# Fitting a nanobody to a staphylococcal amidohydrolase

The surface that this nanobody covers on its target, a *Staphylococcus* amidohydrolase, consists mostly of β-strands. It is rich in polar and charged side chains, with an exposed tyrosine and histidine among them. All structures and outcomes here are computed predictions, untested by experiment.

Target sequence: KEVQTVLGFHNDPSRPVSTFAIKTGAITSAVDRFEFNIKGVGGHAAKPEQCNDPVIVLAQLINSIQSIVSRNLSAFHEAVVTIGQISCGNTWNVIAVHAYVQGTVRSFDPVVRKLGETRLQDIADGLAQAYNMKINLNYTHLPGAVMNDEALTYKAIAVAQHVGYKVEMMEQPLTIGEDFSG

Starting nanobody: DVQLVESGGGLVQAGGSLRVSCAASGRTDDTMLVGWFRQAPGKEREFVAAIPLINDNTYYADSVKGRFTISRDSAKNTVYLQMNSLKPEDTAVYYCAASEWISLEGLYRPEKYDYWGQGTQVTVSS

Co-folded model of the target and the binder:
């Protein structure tokens, strides 16, 4: 009943027929989902001093989170931080009461995965303080990167070579997620 | 804080309709997501419908799509669940829930909701 080993295969159509590509360590990226809520105080657009405009904070958030990859990440590590959807405002002449943002973080290294989450929270907290505005981050860890066990990897290499496959070690992991990652 | 009171439950024959209501009071300006959950005897609480208040979108569990409609009346701070074409399987205690924050990822998860009503019984007879 207890599962101790999981073996999976993923086809790579970019490789020649009869070639078996394999890598120890991470093969696919970890996938995280994030959601931001920015609560402002709405009102008439002509009277911003009577409001607390979440659009201004949204703009700063969009730009600030790009610093995670550009400034906080080592050149030897990889990650992607993407905002995929934004919802804010109802009409042109009313300052919005709320902004909602969702996106994803893709990473391979668990330390980088934690860095992404921590930096998103720190940036949100800093902007909340700077603009006197409530900002909430909801961060969801989806299945992690697909990792090959080293001993099983070498057994798979030996079997492939025995049946006549040419074995290549991959230098770079794939950037897509896998059902078996976790 | 926010208080939620459900009403409108009762006994109805299969194929019938029933409308349950969730009246909110207290600091309702902090509430950004309202949902309905239900719990049948011996089962876990399950998601039915939600209305995140950013753009009036509505979300439904697959088991109720096309039969149930969630709506709100902002003037009365009330969220409604119109239940049509009721089946015996819809028999449950229906709970209203609300959250200060919108989580589209967490719409279906009871732990993402901060405030809960006491529930209203809906019984569908065959």
């Amino acid at each position: 009943k207890e599962v101790q080993t999981v073996l999976g295969f993923h086809n790579d159509p970019s490789r020649p027929v009869s070639t078996f590509a394999i890598k120890t360590g991470a093969i696919t990226s970890a996938v995280d989902r994030f959601e931001f809520n920015i609560k402002g105080v709405g009102g008439h657009a002509a009277k911003p001093e009577q409001c607390n405009d979440p659009v201004i904070v949204l703009a700063q958030l969009i730009n600030s989170i790009q610093s995670i990859v550009s400034r906080n990440l080592s050149a030897f590590h990889e990650a992607v931080v993407t905002i995929g959807q934004i919802s804010c405002g109802n009409t042109w002449n009313v300052i919005a009461v709320h902004a909602y943002v969702q996106g994803t973080v893709r990473s391979f290294d668990p330390v980088v995965r934690k860095l992404g989450e921590t930096r998103l929270q720190d940036i949100a907290d800093g902007l909340a303080q700077a603009y006197n505005m409530k900002i909430n981050l909801n961060y969801t860890h989806l299945p992690g990167a697909v990792m090959n066990d080293e001993a099983l990897t070498y057994k798979a290499i030996a079997v492939a070579q025995h049946v006549g496959y040419k074995v290549e070690m991959m230098e770079q992991p794939l950037t897509i997620g896998e059902d078996f990652s976790g | 804080d926010v208080q939620l009171v459900e009403s409108g439950g009762g006994l109805v024959q299969a194929g019938g309709s029933l409308r349950v209501s969730c009246a909110a009071s207290g600091r309702t300006d902090d509430t950004m997501l309202v949902g309905w959950f239900r719990q049948a005897p011996g089962k876990e609480r399950e998601f039915v419908a939600a209305i995140p208040l950013i753009n009036d979108n509505t979300y439904y569990a697959d088991s109720v799509k096309g039969r149930f409609t969630i709506s709100r009346d902002s003037a009365k701070n009330t969220v409604y669940l119109q239940m049509n074409s009721l089946k015996p399987e819809d028999t449950a205690v229906y709970y209203c829930a609300a959250s200060e924050w919108i989580s589209l990822e967490g719409l279906y998860r009871p732990e993402k909701y901060d405030y809960w009503g006491q529930g209203t019984q809906v019984t569908v007879s065959s």

Residues are numbered sequentially along each chain, without an antibody numbering scheme. In the starting model, the binder's CDR3 loop makes backbone hydrogen bonds to target E35, N37 and K39, while CDR1 and CDR2 together touch target K39, H98 and Y100. Each candidate is built from and compared with the template, the best design so far. Edits are always to the binder.

## The periphery of the interface

The first candidate carries D30K in CDR1, where D30 makes a backbone hydrogen bond to target K39. The predicted outcome for binding is essentially no change, so the template stays. K30 has no lasting contact, and binder E105 loses a hydrogen bond to target T140, which suggests that neither bond is critical.

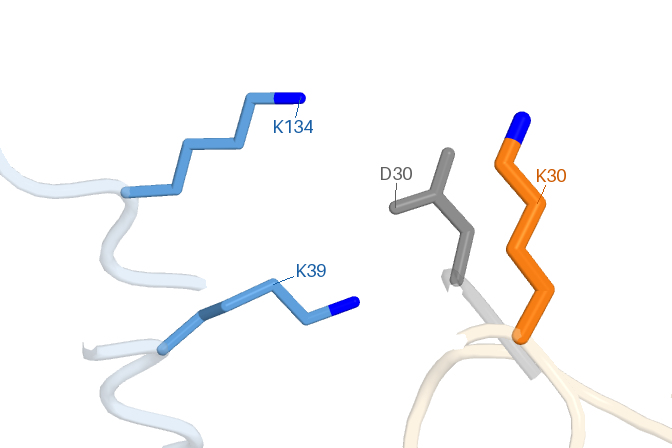
D30K is shown near target K39 and K134, with the old side chain gray, the new one orange and target residues blue. Only one of the repeated predictions is pictured each time, with dashes for its possible hydrogen bonds; the text goes by what most predictions agree on, which may be fewer bonds.

D114Q alters a CDR3 aspartate that has no regular contact with the target. Relative to the template, it is predicted to strongly disfavor complex formation. The candidate cannot be placed reliably on the target. Contacts do not explain this, though the aspartate may help shape the loop.

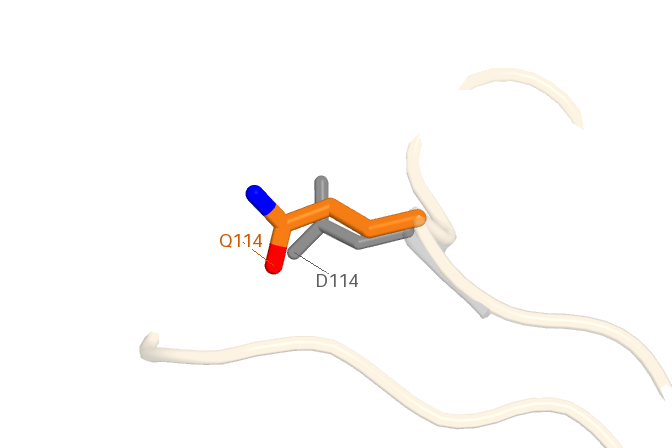
D114Q is overlaid on the template's pose, with no target residue near enough to draw.

D56G removes a CDR2 side chain that also lacks a steady target partner. With it, predicted affinity falls. No dependable binding mode emerges, perhaps because glycine loosens the loop in this template.

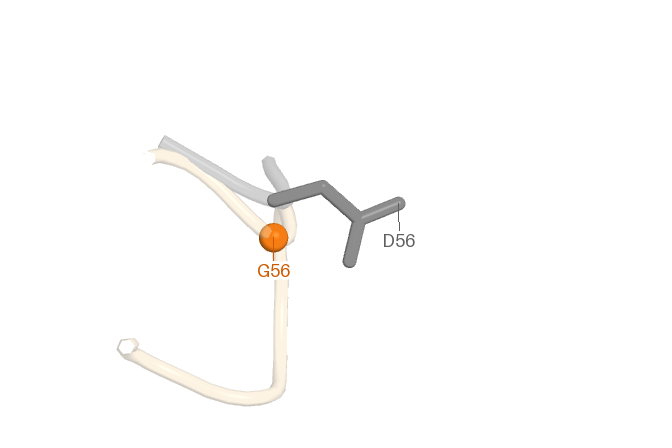
D56G is overlaid on the template's pose, with no target residue in range.

The next candidate combines D56G with V34M in CDR1, another position without consistent target contact. The pair compromises predicted affinity. Placement is uncertain, and there is no sign that methionine offsets the glycine.

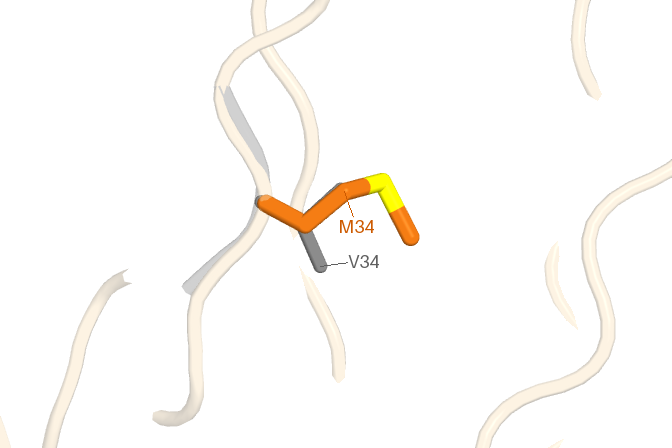
V34M is overlaid on the template's pose, with no target residue nearby.

## CDR3 along the strands

S103N and L104K are made together. Binder S103 hydrogen-bonds to target E35 and N138, while binder L104 makes a backbone hydrogen bond to target E35 and rests against target Y100. The outcome is a steep decline in predicted binding, with no well-defined complex. Asparagine may fit the serine's site poorly, or lysine may cover the ring less well than leucine. Their effects cannot be separated.

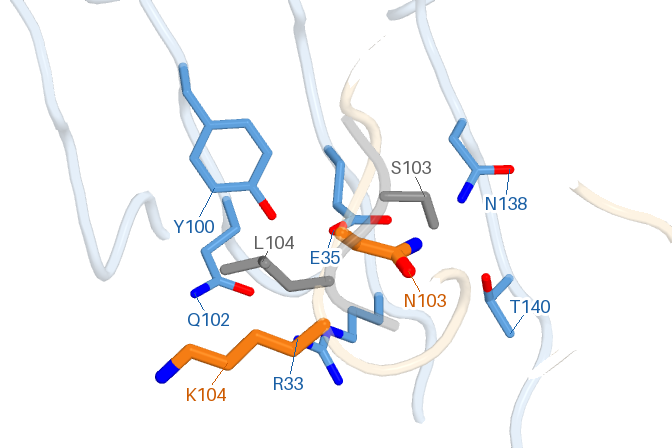
S103N and L104K are overlaid on the template's pose near target R33, E35, Y100 and N138.

Binder I102 also lies against target Y100, and makes a backbone hydrogen bond to target N37. The edit I102S seems, in the model, to heavily disfavor complex formation. No reliable arrangement results. Serine could make the same backbone bond, so lost hydrophobic packing is a likelier cause.

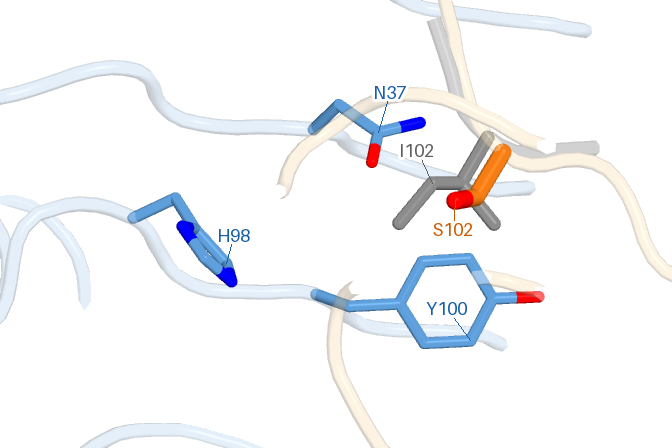
I102S is shown with target N37, H98 and Y100.

E105G is paired with Y108R. Binder E105 touches target R33 and T140, hydrogen-bonds to the latter, and makes a backbone bond to target E35 despite their like charges. Binder Y108 has no stable contact. With both edits, predicted affinity stays about where it was, and the template is retained.

G105 keeps only the backbone bond. Binder E100 loses its salt bridge and backbone bond to target K39, and binder S103 its bond to target N138, while binder T31 and I54 gain contact with target K39 and V97, respectively. New packing and relief of charge repulsion may balance the losses.

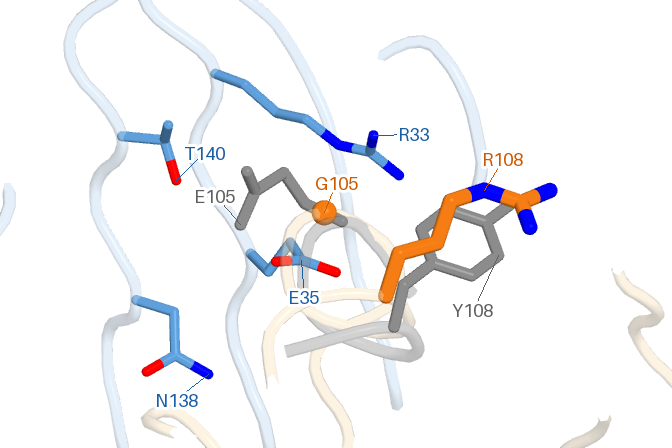
E105G and Y108R are shown with target R33, E35, N138 and T140.

## CDR2 and the packing residues of CDR3

N55Y replaces a CDR2 asparagine that only grazes target S87. The edit greatly boosts predicted affinity, and this candidate becomes the template. Y55 lies against target S87, H98 and Y100, and hydrogen-bonds to that histidine and to the serine's backbone. Binder T31 gains contact with target K39, while binder I54 leaves target H98. Tyrosine probably suits this mixed aromatic and polar patch because it offers both a broad ring and a hydroxyl.

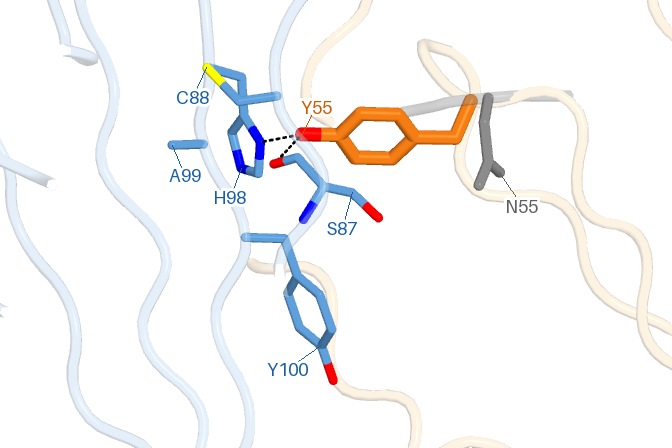
N55Y is shown with target S87, C88, H98, A99 and Y100.

W101Y changes the CDR3 tryptophan that lies across target N37, K39 and N136. The computed outcome is a large decline in binding. The complex is no longer well defined, suggesting that a single ring cannot replace the wider indole.

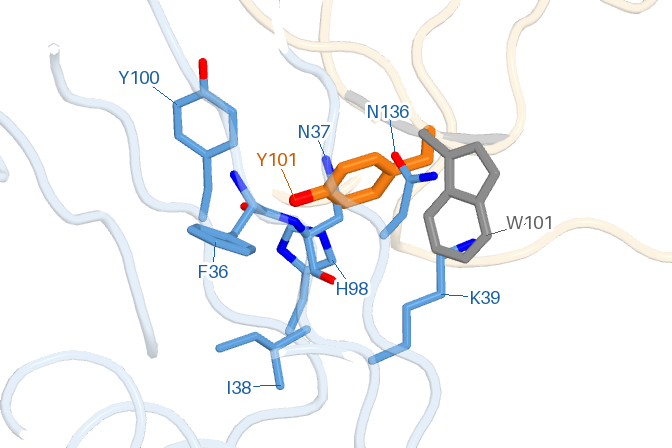
W101Y is overlaid on the template's pose near target N37, K39 and N136.

I54V and K112L alter a residue that touches target V97 and one that hydrogen-bonds to target N138, respectively. Relative to the template, they are predicted to strongly disfavor complex formation. No trustworthy placement is found. Valine has less reach and leucine's side chain cannot hydrogen-bond, so either could contribute.

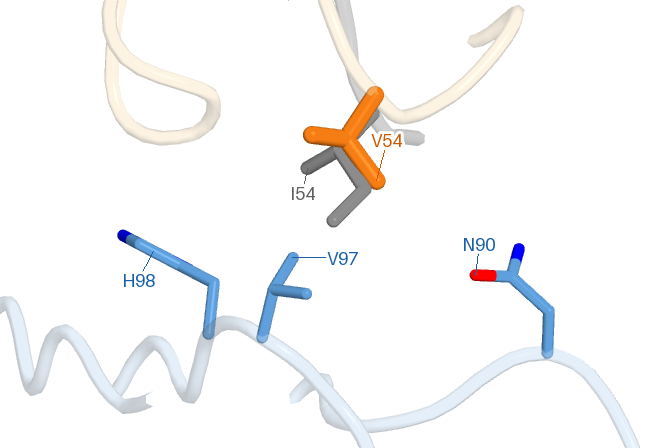
I54V is overlaid on the template's pose near target N90, V97 and H98.

I102N revisits the isoleucine that meets target N37 and Y100. With it, predicted affinity falls sharply, and the binding mode is unresolved. Asparagine is closer to isoleucine in size than serine is, so the two results point to a need for nonpolar character, or perhaps β-branching.

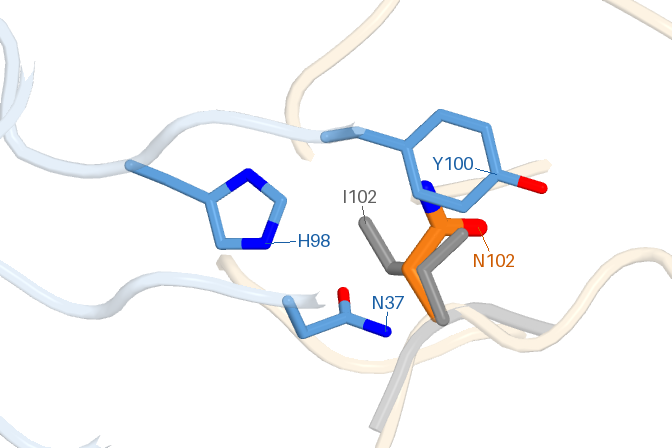
I102N is shown with target N37, H98 and Y100.

I54F enlarges the side chain resting on target V97. The edit compromises predicted affinity. F54 touches target G89, A96 and V97, and binder T31 also reaches that valine. The added contacts do not explain the decline, although accommodating the ring may strain CDR2.

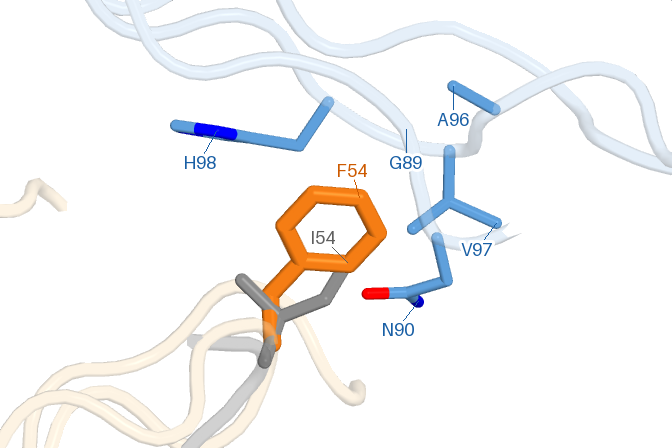
I54F is shown with target G89, N90, A96, V97 and H98.

Y55R and L104R replace two residues that touch target Y100, the first also bonding to target S87 and H98, the second to target E35. The outcome is a severe decline in predicted binding, without a credible complex. Flexible, charged arginines may cover this patch poorly, but neither edit can be blamed individually.

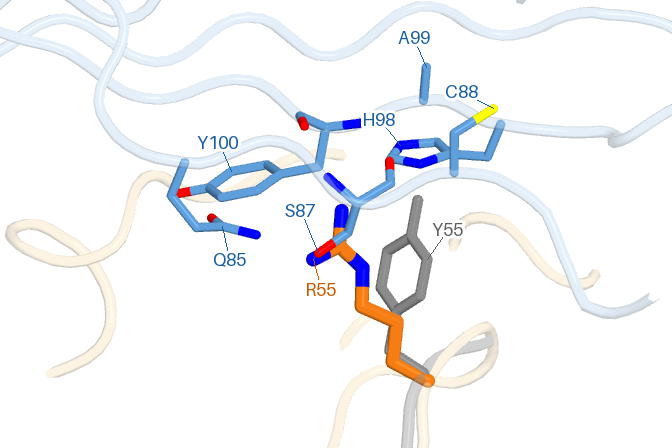
Y55R is overlaid on the template's pose near target S87, H98 and Y100.

W101S exchanges the indole over target N37, K39 and N136 for a small polar group. In the model it seems to strongly disfavor complex formation. The binder finds no settled position, plausibly because serine cannot span those side chains.

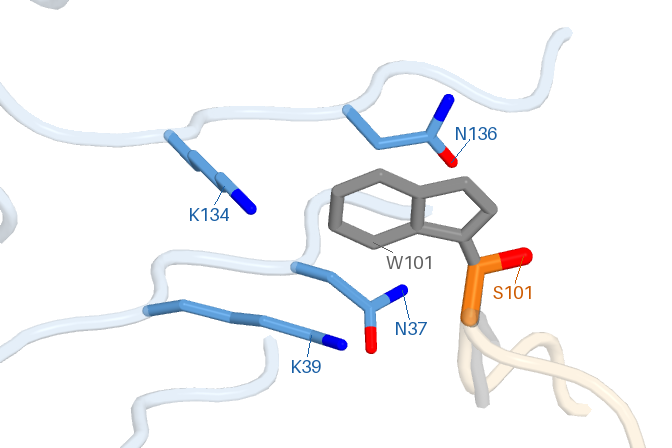
W101S is overlaid on the template's pose near target N37, K39, K134 and N136.

W101L offers the same target residues an aliphatic side chain. With it, predicted affinity drops steeply, and placement is again unreliable. Taken with tyrosine and serine, this suggests that the site needs tryptophan's large, flat shape, and that hydrophobicity alone is insufficient.

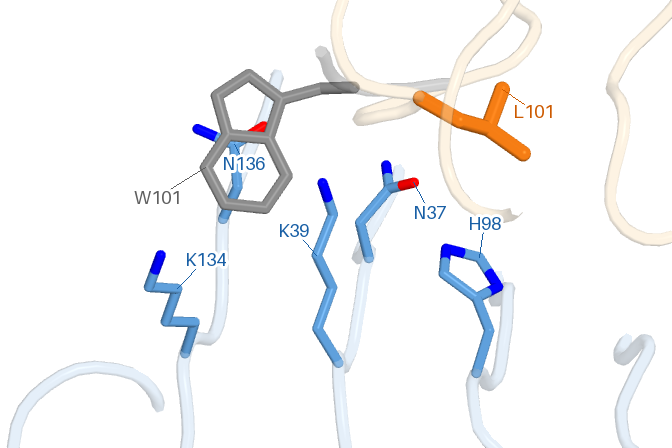
W101L is overlaid on the template's pose near target N37, K39, K134 and N136.

Y55F removes the hydroxyl from the tyrosine that engages target S87, H98 and Y100. The edit weakens predicted affinity. F55 still touches target S87 and Y100, but loses the hydrogen bonds and the contact with target H98. The hydroxyl therefore appears to supply part of tyrosine's advantage.

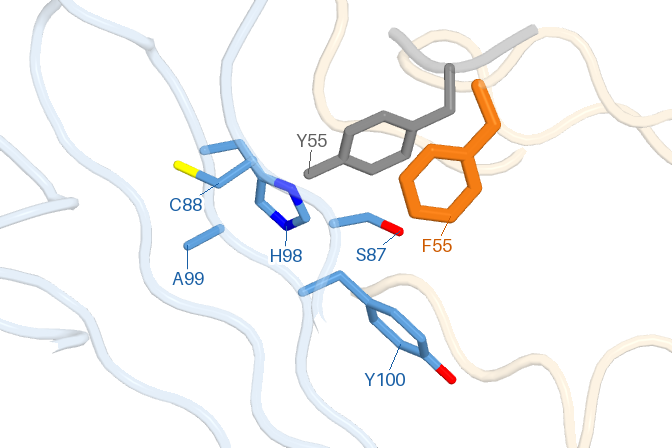
Y55F is shown with target S87, C88, H98, A99 and Y100.

## Around and within the CDR3 contact strip

D56G is now combined with S99H in CDR3. Neither original residue holds a contact with the target. The predicted outcome for binding is an improvement, and both edits join N55Y in the template. Neither new residue engages the target, so the effect may act through loop conformation. D56G alone was unfavorable in the starting design, but S99H is never tested alone and the template has since changed, so the credit cannot be assigned.

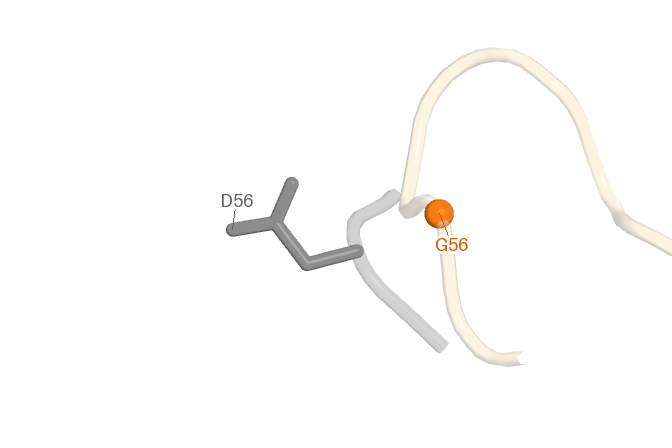
D56G is shown with no target residue close enough to draw.

L104Y and E105S alter neighbors that both make backbone bonds to target E35. The leucine also touches target Y100, and the glutamate target R33 and T140. Relative to the template, the pair is predicted to strongly disfavor complex formation.

Y104 keeps the leucine's contacts. S105 retains its backbone bond and its contact with target R33, and trades target T140 for hydrogen bonds to target E35 and N138. Binder E100 gains a salt bridge to target K39, while binder Y55 loses a bond to the backbone of target H98. These contacts do not readily explain so large a decline, though the bulkier Y104 might disturb the packing around target Y100.

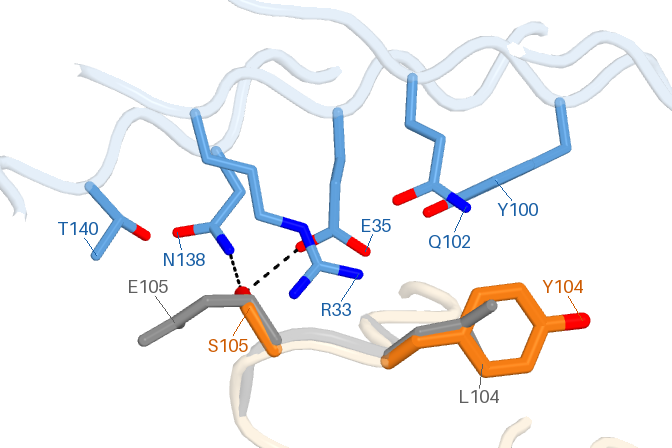
L104Y and E105S are shown with target R33, E35, Y100, N138 and T140.

## The whole interface

The best design carries N55Y, D56G and S99H, and is predicted to bind far better than the starting nanobody, with a confidently modelled interface.

Final sequence: DVQLVESGGGLVQAGGSLRVSCAASGRTDDTMLVGWFRQAPGKEREFVAAIPLIYGNTYYADSVKGRFTISRDSAKNTVYLQMNSLKPEDTAVYYCAAHEWISLEGLYRPEKYDYWGQGTQVTVSS

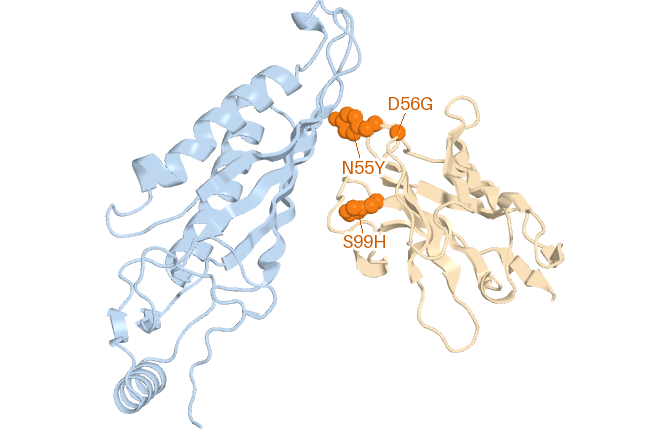
The final complex is shown with the target pale blue, the binder pale orange and side chains that differ from the start as orange spheres.

The predictions favor a CDR3 that makes backbone hydrogen bonds to target E35, N37 and K39 and covers the surrounding side chains. Binder position 101 does best with tryptophan, over target N37, K39, K134 and N136, and position 102 with nonpolar isoleucine against target Y100. In CDR2, position 55 favors tyrosine, whose ring and hydroxyl suit target S87, H98 and Y100.

Binder S103, L104 and K112 look worth keeping, as do G56 and H99 together, although that evidence comes from paired edits. The side chains at binder positions 30, 105 and 108 appear more tolerant. The predictions argue against shrinking binder W101, making I102 polar, putting phenylalanine at 54 or 55, replacing D114 with glutamine, or using combinations that bring positive charge to the positions covering target Y100.